Mutating a minibinder against a sigma factor

The target is RNA polymerase sigma-35 factor from a Clostridiales bacterium.

Target sequence: MLSDILGTEEDIVFKDMENEVDLTLLNESIKKLNKREYMIMKLRFGLNNSRSFTQKEVADMLGISQSYISRLEKKILSRLKKEINKAV

Starting binder sequence: SNLSSLSASALSRRERALAVIRQMYKKTFEDLVEAAKEKKKKSDDKDEDAEEAKALLKEAIDFWKDIQQ

Predicted starting complex, target first:
Amino acid sequence: MLSDILGTEEDIVFKDMENEVDLTLLNESIKKLNKREYMIMKLRFGLNNSRSFTQKEVADMLGISQSYISRLEKKILSRLKKEINKAV
Amino acid sequence: SNLSSLSASALSRRERALAVIRQMYKKTFEDLVEAAKEKKKKSDDKDEDAEEAKALLKEAIDFWKDIQQ
């Protein structure tokens, strides 16, 4: 059941983010992140047409645990979601 | 007219940004589950790997719950 969800091929919409004219709100919210948060997001999701890395790869690169990266991503994504919801 | 159009455009931009964020949550969830699977394969030899696999799966479940909100 979970493996079926994980086994699906799908386009990663955020890799096309630079081709989307109307992602200004997301980019503005990302700019408010501190240096460490921004670096994690850039590495994880390939911001500015850069290569993306898995969560494990980023954890290894930074010398921290994958659980710690997961908690940082949760905090960052929750914050971005809140800021985007406020921008109307 | 123009104000109404700007308001609709702002809502469309918000929905597109939220869609990208939802995909980021999904990618994080997928990476956590994959890591948990890898640790479970190795846990035949070590209890520490079994506990880490459970912790990674717990984090994945927490991410999935956040996507639903």

All structures and outcomes here are computed, not measured, and real binding may differ.

1. Could glutamines in place of the binder's Glu30 and Glu38 weaken the interaction? Neither glutamate has a steady target contact. Prediction: unlikely; it should stay similar. Gln30 rests against target Ile5 and Gln38 finds no partner, so these charges seem dispensable. The starting design remains the parent.

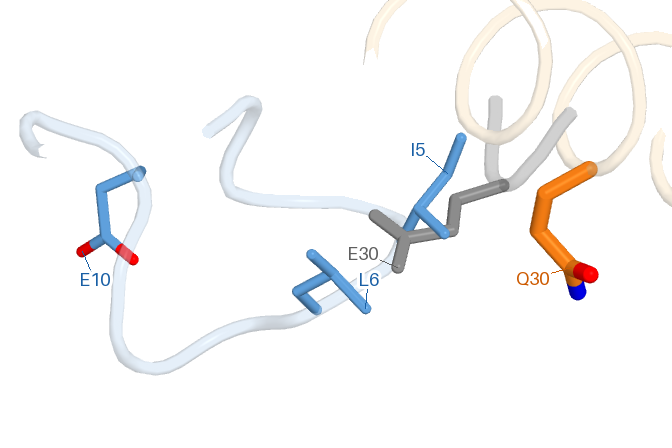
Glutamine in place of Glu30 near target Ile5, Leu6 and Glu10, with the old side chain gray, the new one orange and target residues blue. In every panel, a dashed line is a polar contact in that particular model; only those that persist from model to model count as bonds in the text.

2. Is binding lost with phenylalanine in place of Leu32? This leucine, on the binder's first helix, lies against target Gln55 and Ser70. Prediction: yes, binding declines steeply. The model cannot place the mutant reliably, perhaps because a rigid ring is too bulky here. Leu32 stays.

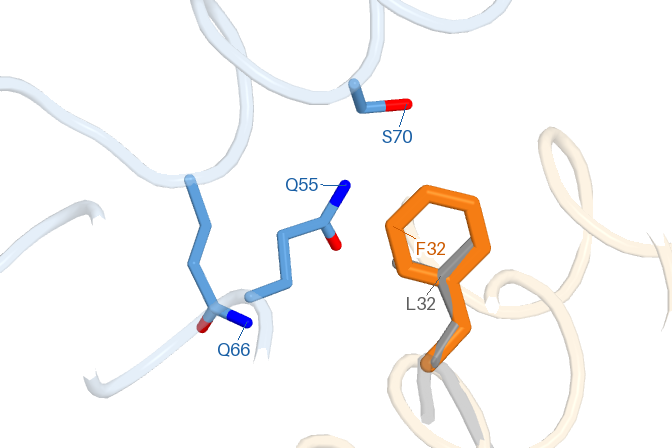
Phenylalanine in place of Leu32, with target Gln55, Gln66 and Ser70.

3. Is it a neutral change to put valine in place of Thr28 and asparagine in place of Glu59? Binder Thr28 hydrogen-bonds to target Arg44 and Glu73, and Glu59, on the second helix, to target Ser70. Prediction: no, it is beneficial. Val28 nestles against Glu73, while Asn59 keeps the Ser70 bond and adds one to the backbone of target Ser67. Binder Leu56 also meets Ser67, and binder Lys27 no longer crowds the similarly charged Arg44. A closer fit may be responsible, though neither mutation can be credited alone. This mutant becomes the parent.

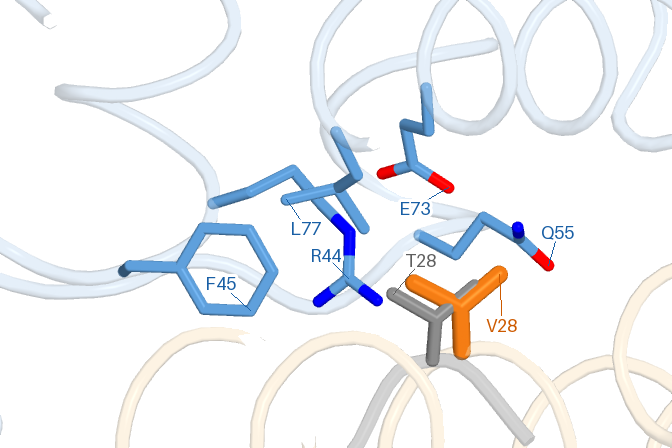
Valine in place of Thr28, with target Arg44, Phe45, Gln55, Glu73 and Leu77.

4. Would glutamine in place of Arg16, with threonines in place of Val28 and Phe63, hurt the binder's grip? Arg16 forms a salt bridge with target Asp22, Val28 touches target Glu73, and Phe63 covers target Glu73 and Lys74. Prediction: yes, it would weaken binding. Gln16 touches target Val21 and bonds to Asp22's backbone, while binder Arg13 takes over the salt bridge. Thr28 bonds to Glu73, but Thr63 only grazes Lys74, and binder Lys27 again approaches target Arg44. Lost packing and charge repulsion could both contribute. The parent stays.

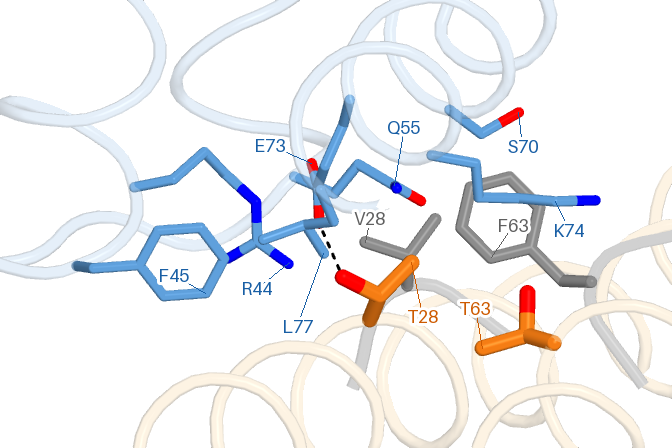
Threonines in place of Val28 and Phe63, with target Arg44, Glu73, Lys74 and their neighbors.

5. Does histidine in place of Glu52 make the binder stickier? This second-helix glutamate just brushes target Ser65, Gln66 and Ser67. Prediction: no, far less sticky. No dependable arrangement emerges, which such light contacts do not readily explain. Glu52 is kept.

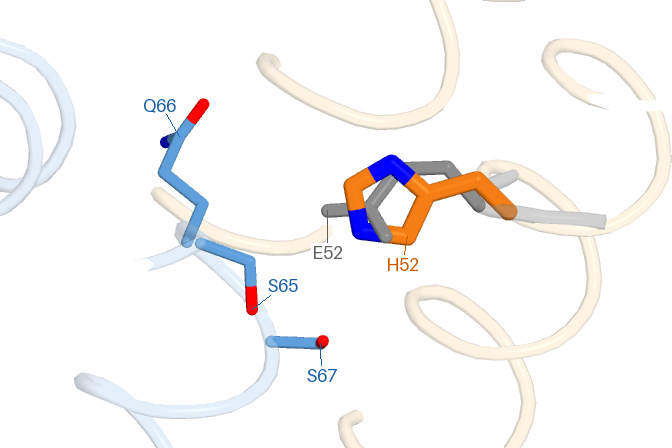
Histidine in place of Glu52, overlaid on the parent's pose beside target Ser65, Gln66 and Ser67.

6. Could asparagines in place of Arg13 and Arg14, with tryptophan in place of Val28, weaken the interaction? Binder Arg13 skims target Asp22 and Leu25, Arg14 leans on target Ile84, and Val28 meets target Glu73. Prediction: yes, it likely weakens it greatly. The binder's position becomes uncertain. Tryptophan may overfill valine's space, or the short asparagines may lack reach. None is kept.

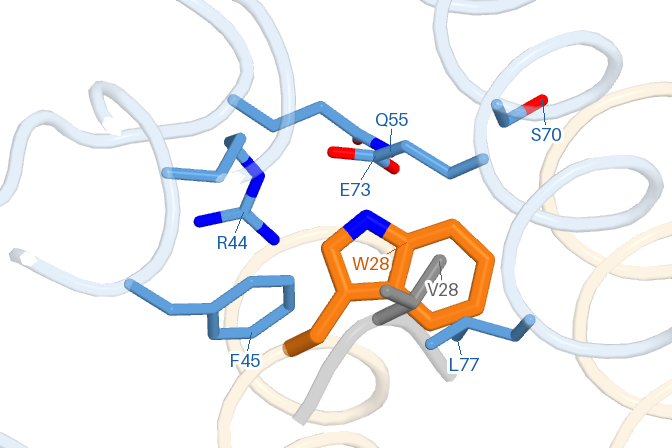
Tryptophan in place of Val28, overlaid on the parent's pose near target Arg44, Phe45, Glu73 and Leu77.

7. Is binding lost with phenylalanine in place of Ile21? This first-helix residue sits against target Leu26, Leu80 and Ile84. Prediction: yes, binding falls sharply. The model finds no convincing fit. Both side chains are hydrophobic, so this patch probably selects for size and shape as well. Ile21 stays.

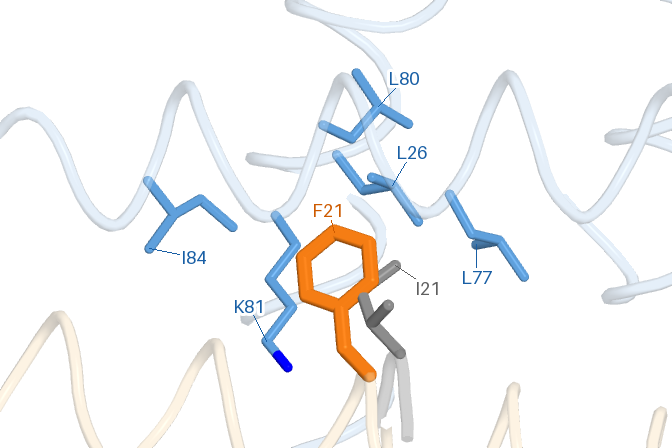
Phenylalanine in place of Ile21, with target Leu26, Leu77, Leu80, Lys81 and Ile84.

8. Is binding indifferent to methionine in place of Ala55, glutamate in place of Leu56 and serine in place of Asp66? On the binder's second helix, Ala55 grazes target Ser67, Leu56 presses on target Gln66 and Ser67, and Asp66 lightly touches target Lys74 and Lys81. Prediction: no, the change is strongly detrimental. The complex is left unresolved. Charging the packed position 56 is a plausible cause, but the other mutations may share the blame. The parent stands.

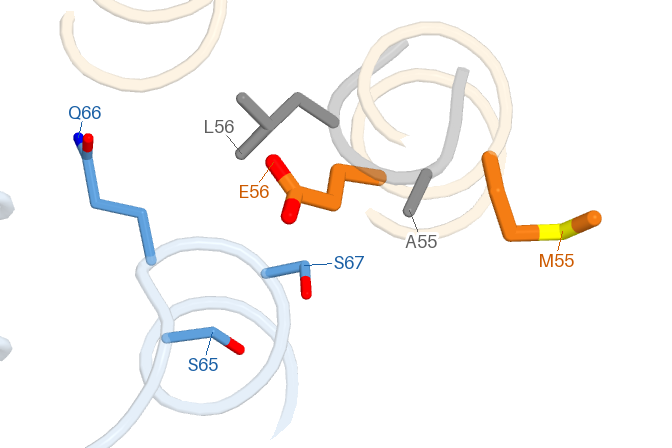
Glutamate in place of Leu56 and methionine in place of Ala55, overlaid on the parent's pose by target Ser65, Gln66 and Ser67.

9. Would serine in place of Met24 and asparagine in place of Phe63 hurt the binder's grip? Met24 lies against target Met41, Phe45 and Leu77, and Phe63 against target Glu73 and Lys74. Prediction: yes, it would weaken binding severely. The mutant has no trustworthy placement. Small polar side chains probably leave these surfaces uncovered, though their effects cannot be separated. Both are dropped.

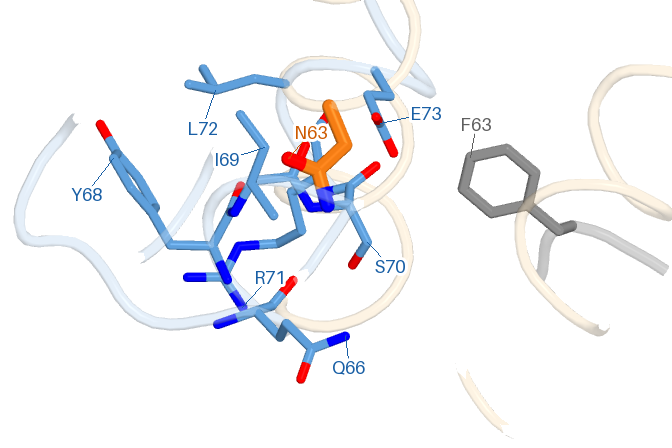
Asparagine in place of Phe63, overlaid on the parent's pose near target Ser70, Arg71, Glu73 and their neighbors.

10. Do leucines in place of Arg14 and Phe63, with methionine in place of Leu18, make the binder stickier? Binder Arg14 touches target Ile84, Leu18 touches target Lys81 and Ile84, and Phe63 touches target Glu73 and Lys74. Prediction: no, much less sticky. The model cannot settle on a complex. All the new residues are hydrophobic, so that property alone seems insufficient, and the culprit is unclear. The parent is unchanged.

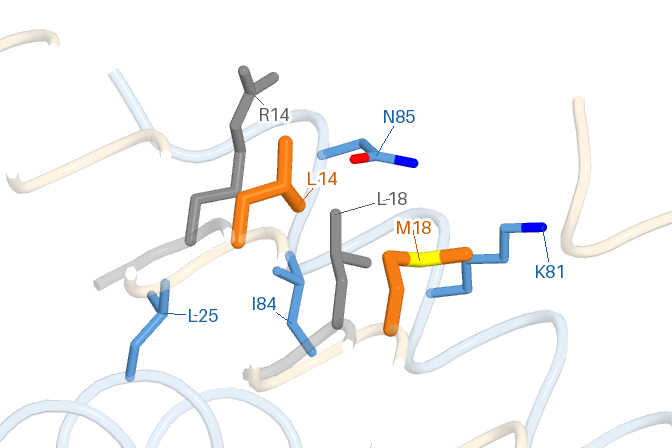
Leucine in place of Arg14 and methionine in place of Leu18, overlaid on the parent's pose with target Leu25, Lys81, Ile84 and Asn85.

11. Could methionine in place of the binder's Phe63 weaken the interaction? The ring spans target Glu73 and Lys74. Prediction: unlikely; it should strengthen it. Met63 lies along Lys74, which gains a salt bridge to binder Asp66. A long, flexible side chain may cover the lysine's stem while leaving its charged tip accessible, something the shorter threonine, asparagine and leucine might not manage. This mutant becomes the parent.

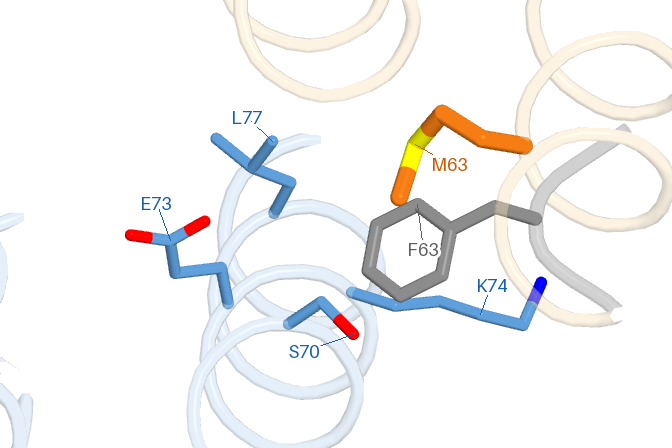
Methionine in place of Phe63, with target Ser70, Glu73, Lys74 and Leu77.

12. Is binding lost with threonine in place of Arg14, phenylalanine in place of Ala17 and tryptophan in place of Asp31? Binder Arg14 contacts target Ile84, and Ala17 contacts target Leu25 and Ile84. Asp31 touches target Gln55 and forms a salt bridge with target Arg44. Prediction: yes, binding declines drastically. No credible docking results. Crowding at position 17, lost reach at 14 or the missing salt bridge could each be responsible. None carries forward.

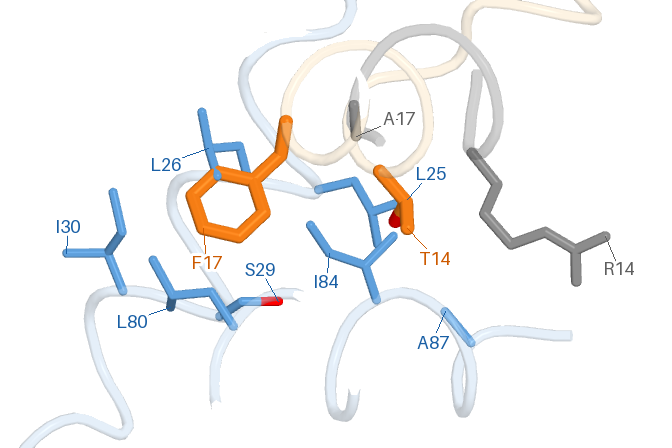
Phenylalanine in place of Ala17 and threonine in place of Arg14, overlaid on the parent's pose near target Leu25, Leu26, Leu80 and Ile84.

13. Is arginine in place of Ser9 a neutral change for binding? This serine sits in a binder loop without a steady target contact. Prediction: yes, neutral. Arg9 likewise finds no partner, which probably explains the result. Elsewhere, binder Arg13 gains a salt bridge to target Asp22 and binder Glu52 bonds to the backbone of target Gln66, without evident benefit. Ser9 stays.

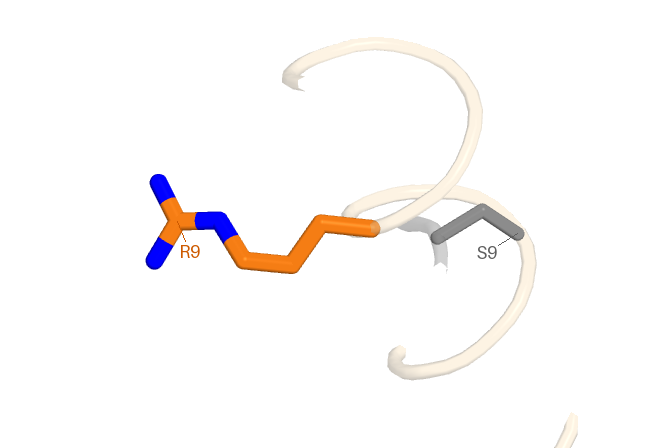
Arginine in place of Ser9, with no target residue close enough to draw.

14. Would glutamine in place of Asn59 hurt the binder's grip? The asparagine hydrogen-bonds to target Ser70 and the backbone of target Ser67. Prediction: yes, it would weaken binding. Gln59 keeps those bonds and also reaches Ser67's side chain, but binder Glu52 loses its bonds to that serine. The longer amide may displace its neighbor's interactions. Asn59 is retained.

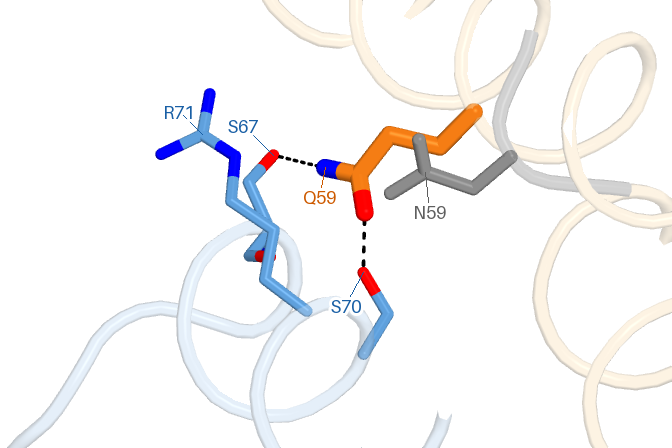
Glutamine in place of Asn59, with target Ser67, Ser70 and Arg71.

15. Do lysine in place of Arg14, arginine in place of Lys27 and glutamate in place of Asp66 make the binder stickier? Binder Arg14 rests on target Ile84, Lys27 rests on target Phe45, and Asp66 pairs with target Lys74. Prediction: yes, stickier. Lys14 keeps Ile84, touches target Asn85 and bonds to the backbones of Asn85 and target Ala87, while binder Leu18 loses Asn85. Arg27 keeps Phe45 but comes near the positive target Arg44. Glu66 forms a salt bridge with target Lys81, and binder Asp62 takes up Lys74. The added polar contacts may outweigh the repulsion, though no mutation is tested alone. This mutant becomes the parent.

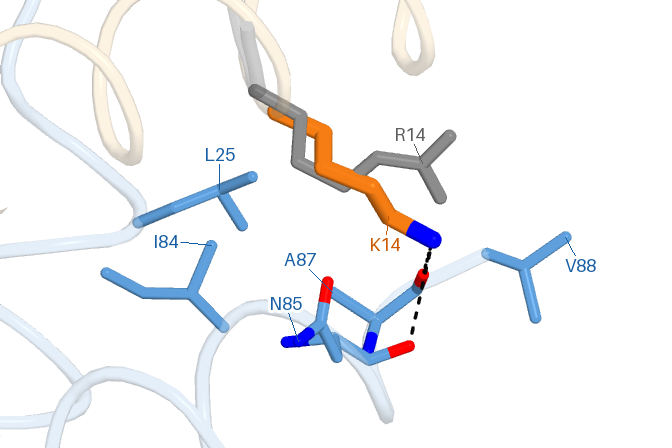
Lysine in place of Arg14, with target Leu25, Ile84, Asn85, Ala87 and Val88.

16. Could alanine in place of the binder's Asp62 weaken the interaction? The aspartate lies against target Lys74 and forms a salt bridge with it. Prediction: unlikely; it should stay similar. Ala62 still touches Lys74, so the charge pairing appears dispensable. Binder Leu32 gains target Gln55, while binder Met24 loses target Phe14. The parent stays.

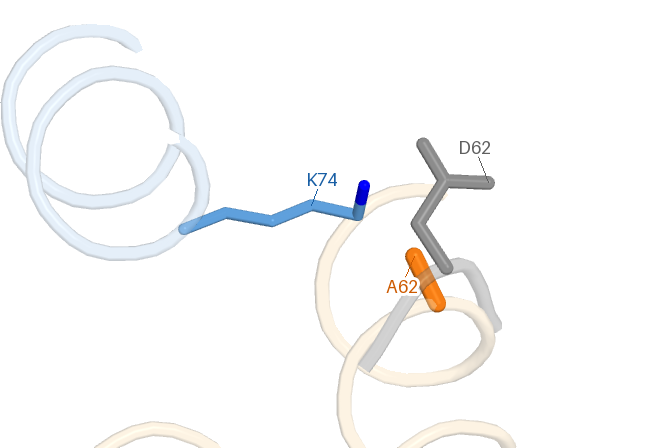
Alanine in place of Asp62, with target Lys74.

17. Is binding lost with phenylalanine in place of Ala8? This binder loop residue has no lasting target contact. Prediction: no, it is preserved. Phe8 reaches target Val13 and Met17, and target Phe14 trades binder Met24 for binder Gln23. Binder Glu66 loses its salt bridge with target Lys81, so gains and losses may cancel. Ala8 stays.

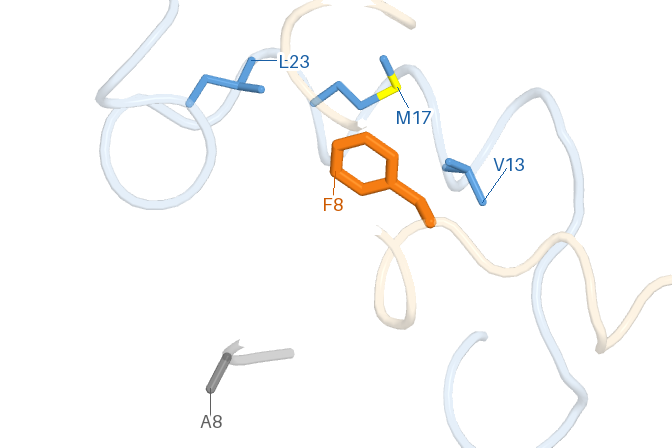
Phenylalanine in place of Ala8, with the parent overlaid on the mutant's pose near target Val13, Met17 and Leu23.

The best design is mutant 15, which carries Lys14, Arg27, Val28, Asn59, Met63 and Glu66. It is predicted to bind far better than the start, with a confidently modelled interface.

Final binder sequence: SNLSSLSASALSRKERALAVIRQMYKRVFEDLVEAAKEKKKKSDDKDEDAEEAKALLKNAIDMWKEIQQ

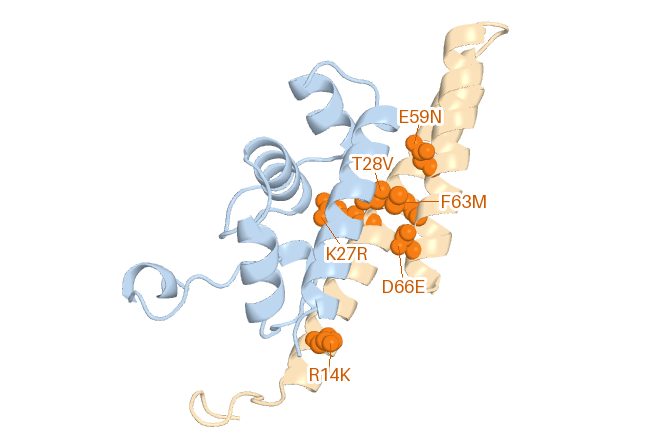
The final complex, with the target pale blue, the binder pale orange and side chains that differ from the start as orange spheres.

Against this target, the predictions favor a first helix with closely fitted hydrophobic side chains: Ala17 and Leu18 on target Ile84, Ile21 on target Leu26, Leu80 and Ile84, and Met24 on target Met41, Phe45 and Leu77. Further along, they favor compact Val28 by target Glu73 and Leu32 by target Ser70. Binder Lys14 reaches the backbone around target Asn85, and binder Asp31 pairs with target Arg44. Apart from Ile21 and Leu32, these positions were varied only in combination.

On the second helix, the predictions favor Glu52 and the short amide Asn59 at the target's Ser67 and Ser70, Leu56 against target Gln66, and flexible Met63 along target Lys74. Acids at binder positions 62 and 66 complement target Lys74 and Lys81, though neither salt bridge looks essential.

The clearest things to avoid are phenylalanine at binder position 21 or 32, histidine at 52 and glutamine at 59. Large rings at 17, 28 or 31, charge at 56, and small polar residues at 14, 24 or 63 are also suspect, on evidence from combined mutations. The changes tried at peripheral positions 8, 9, 30 and 38 bring no predicted gain.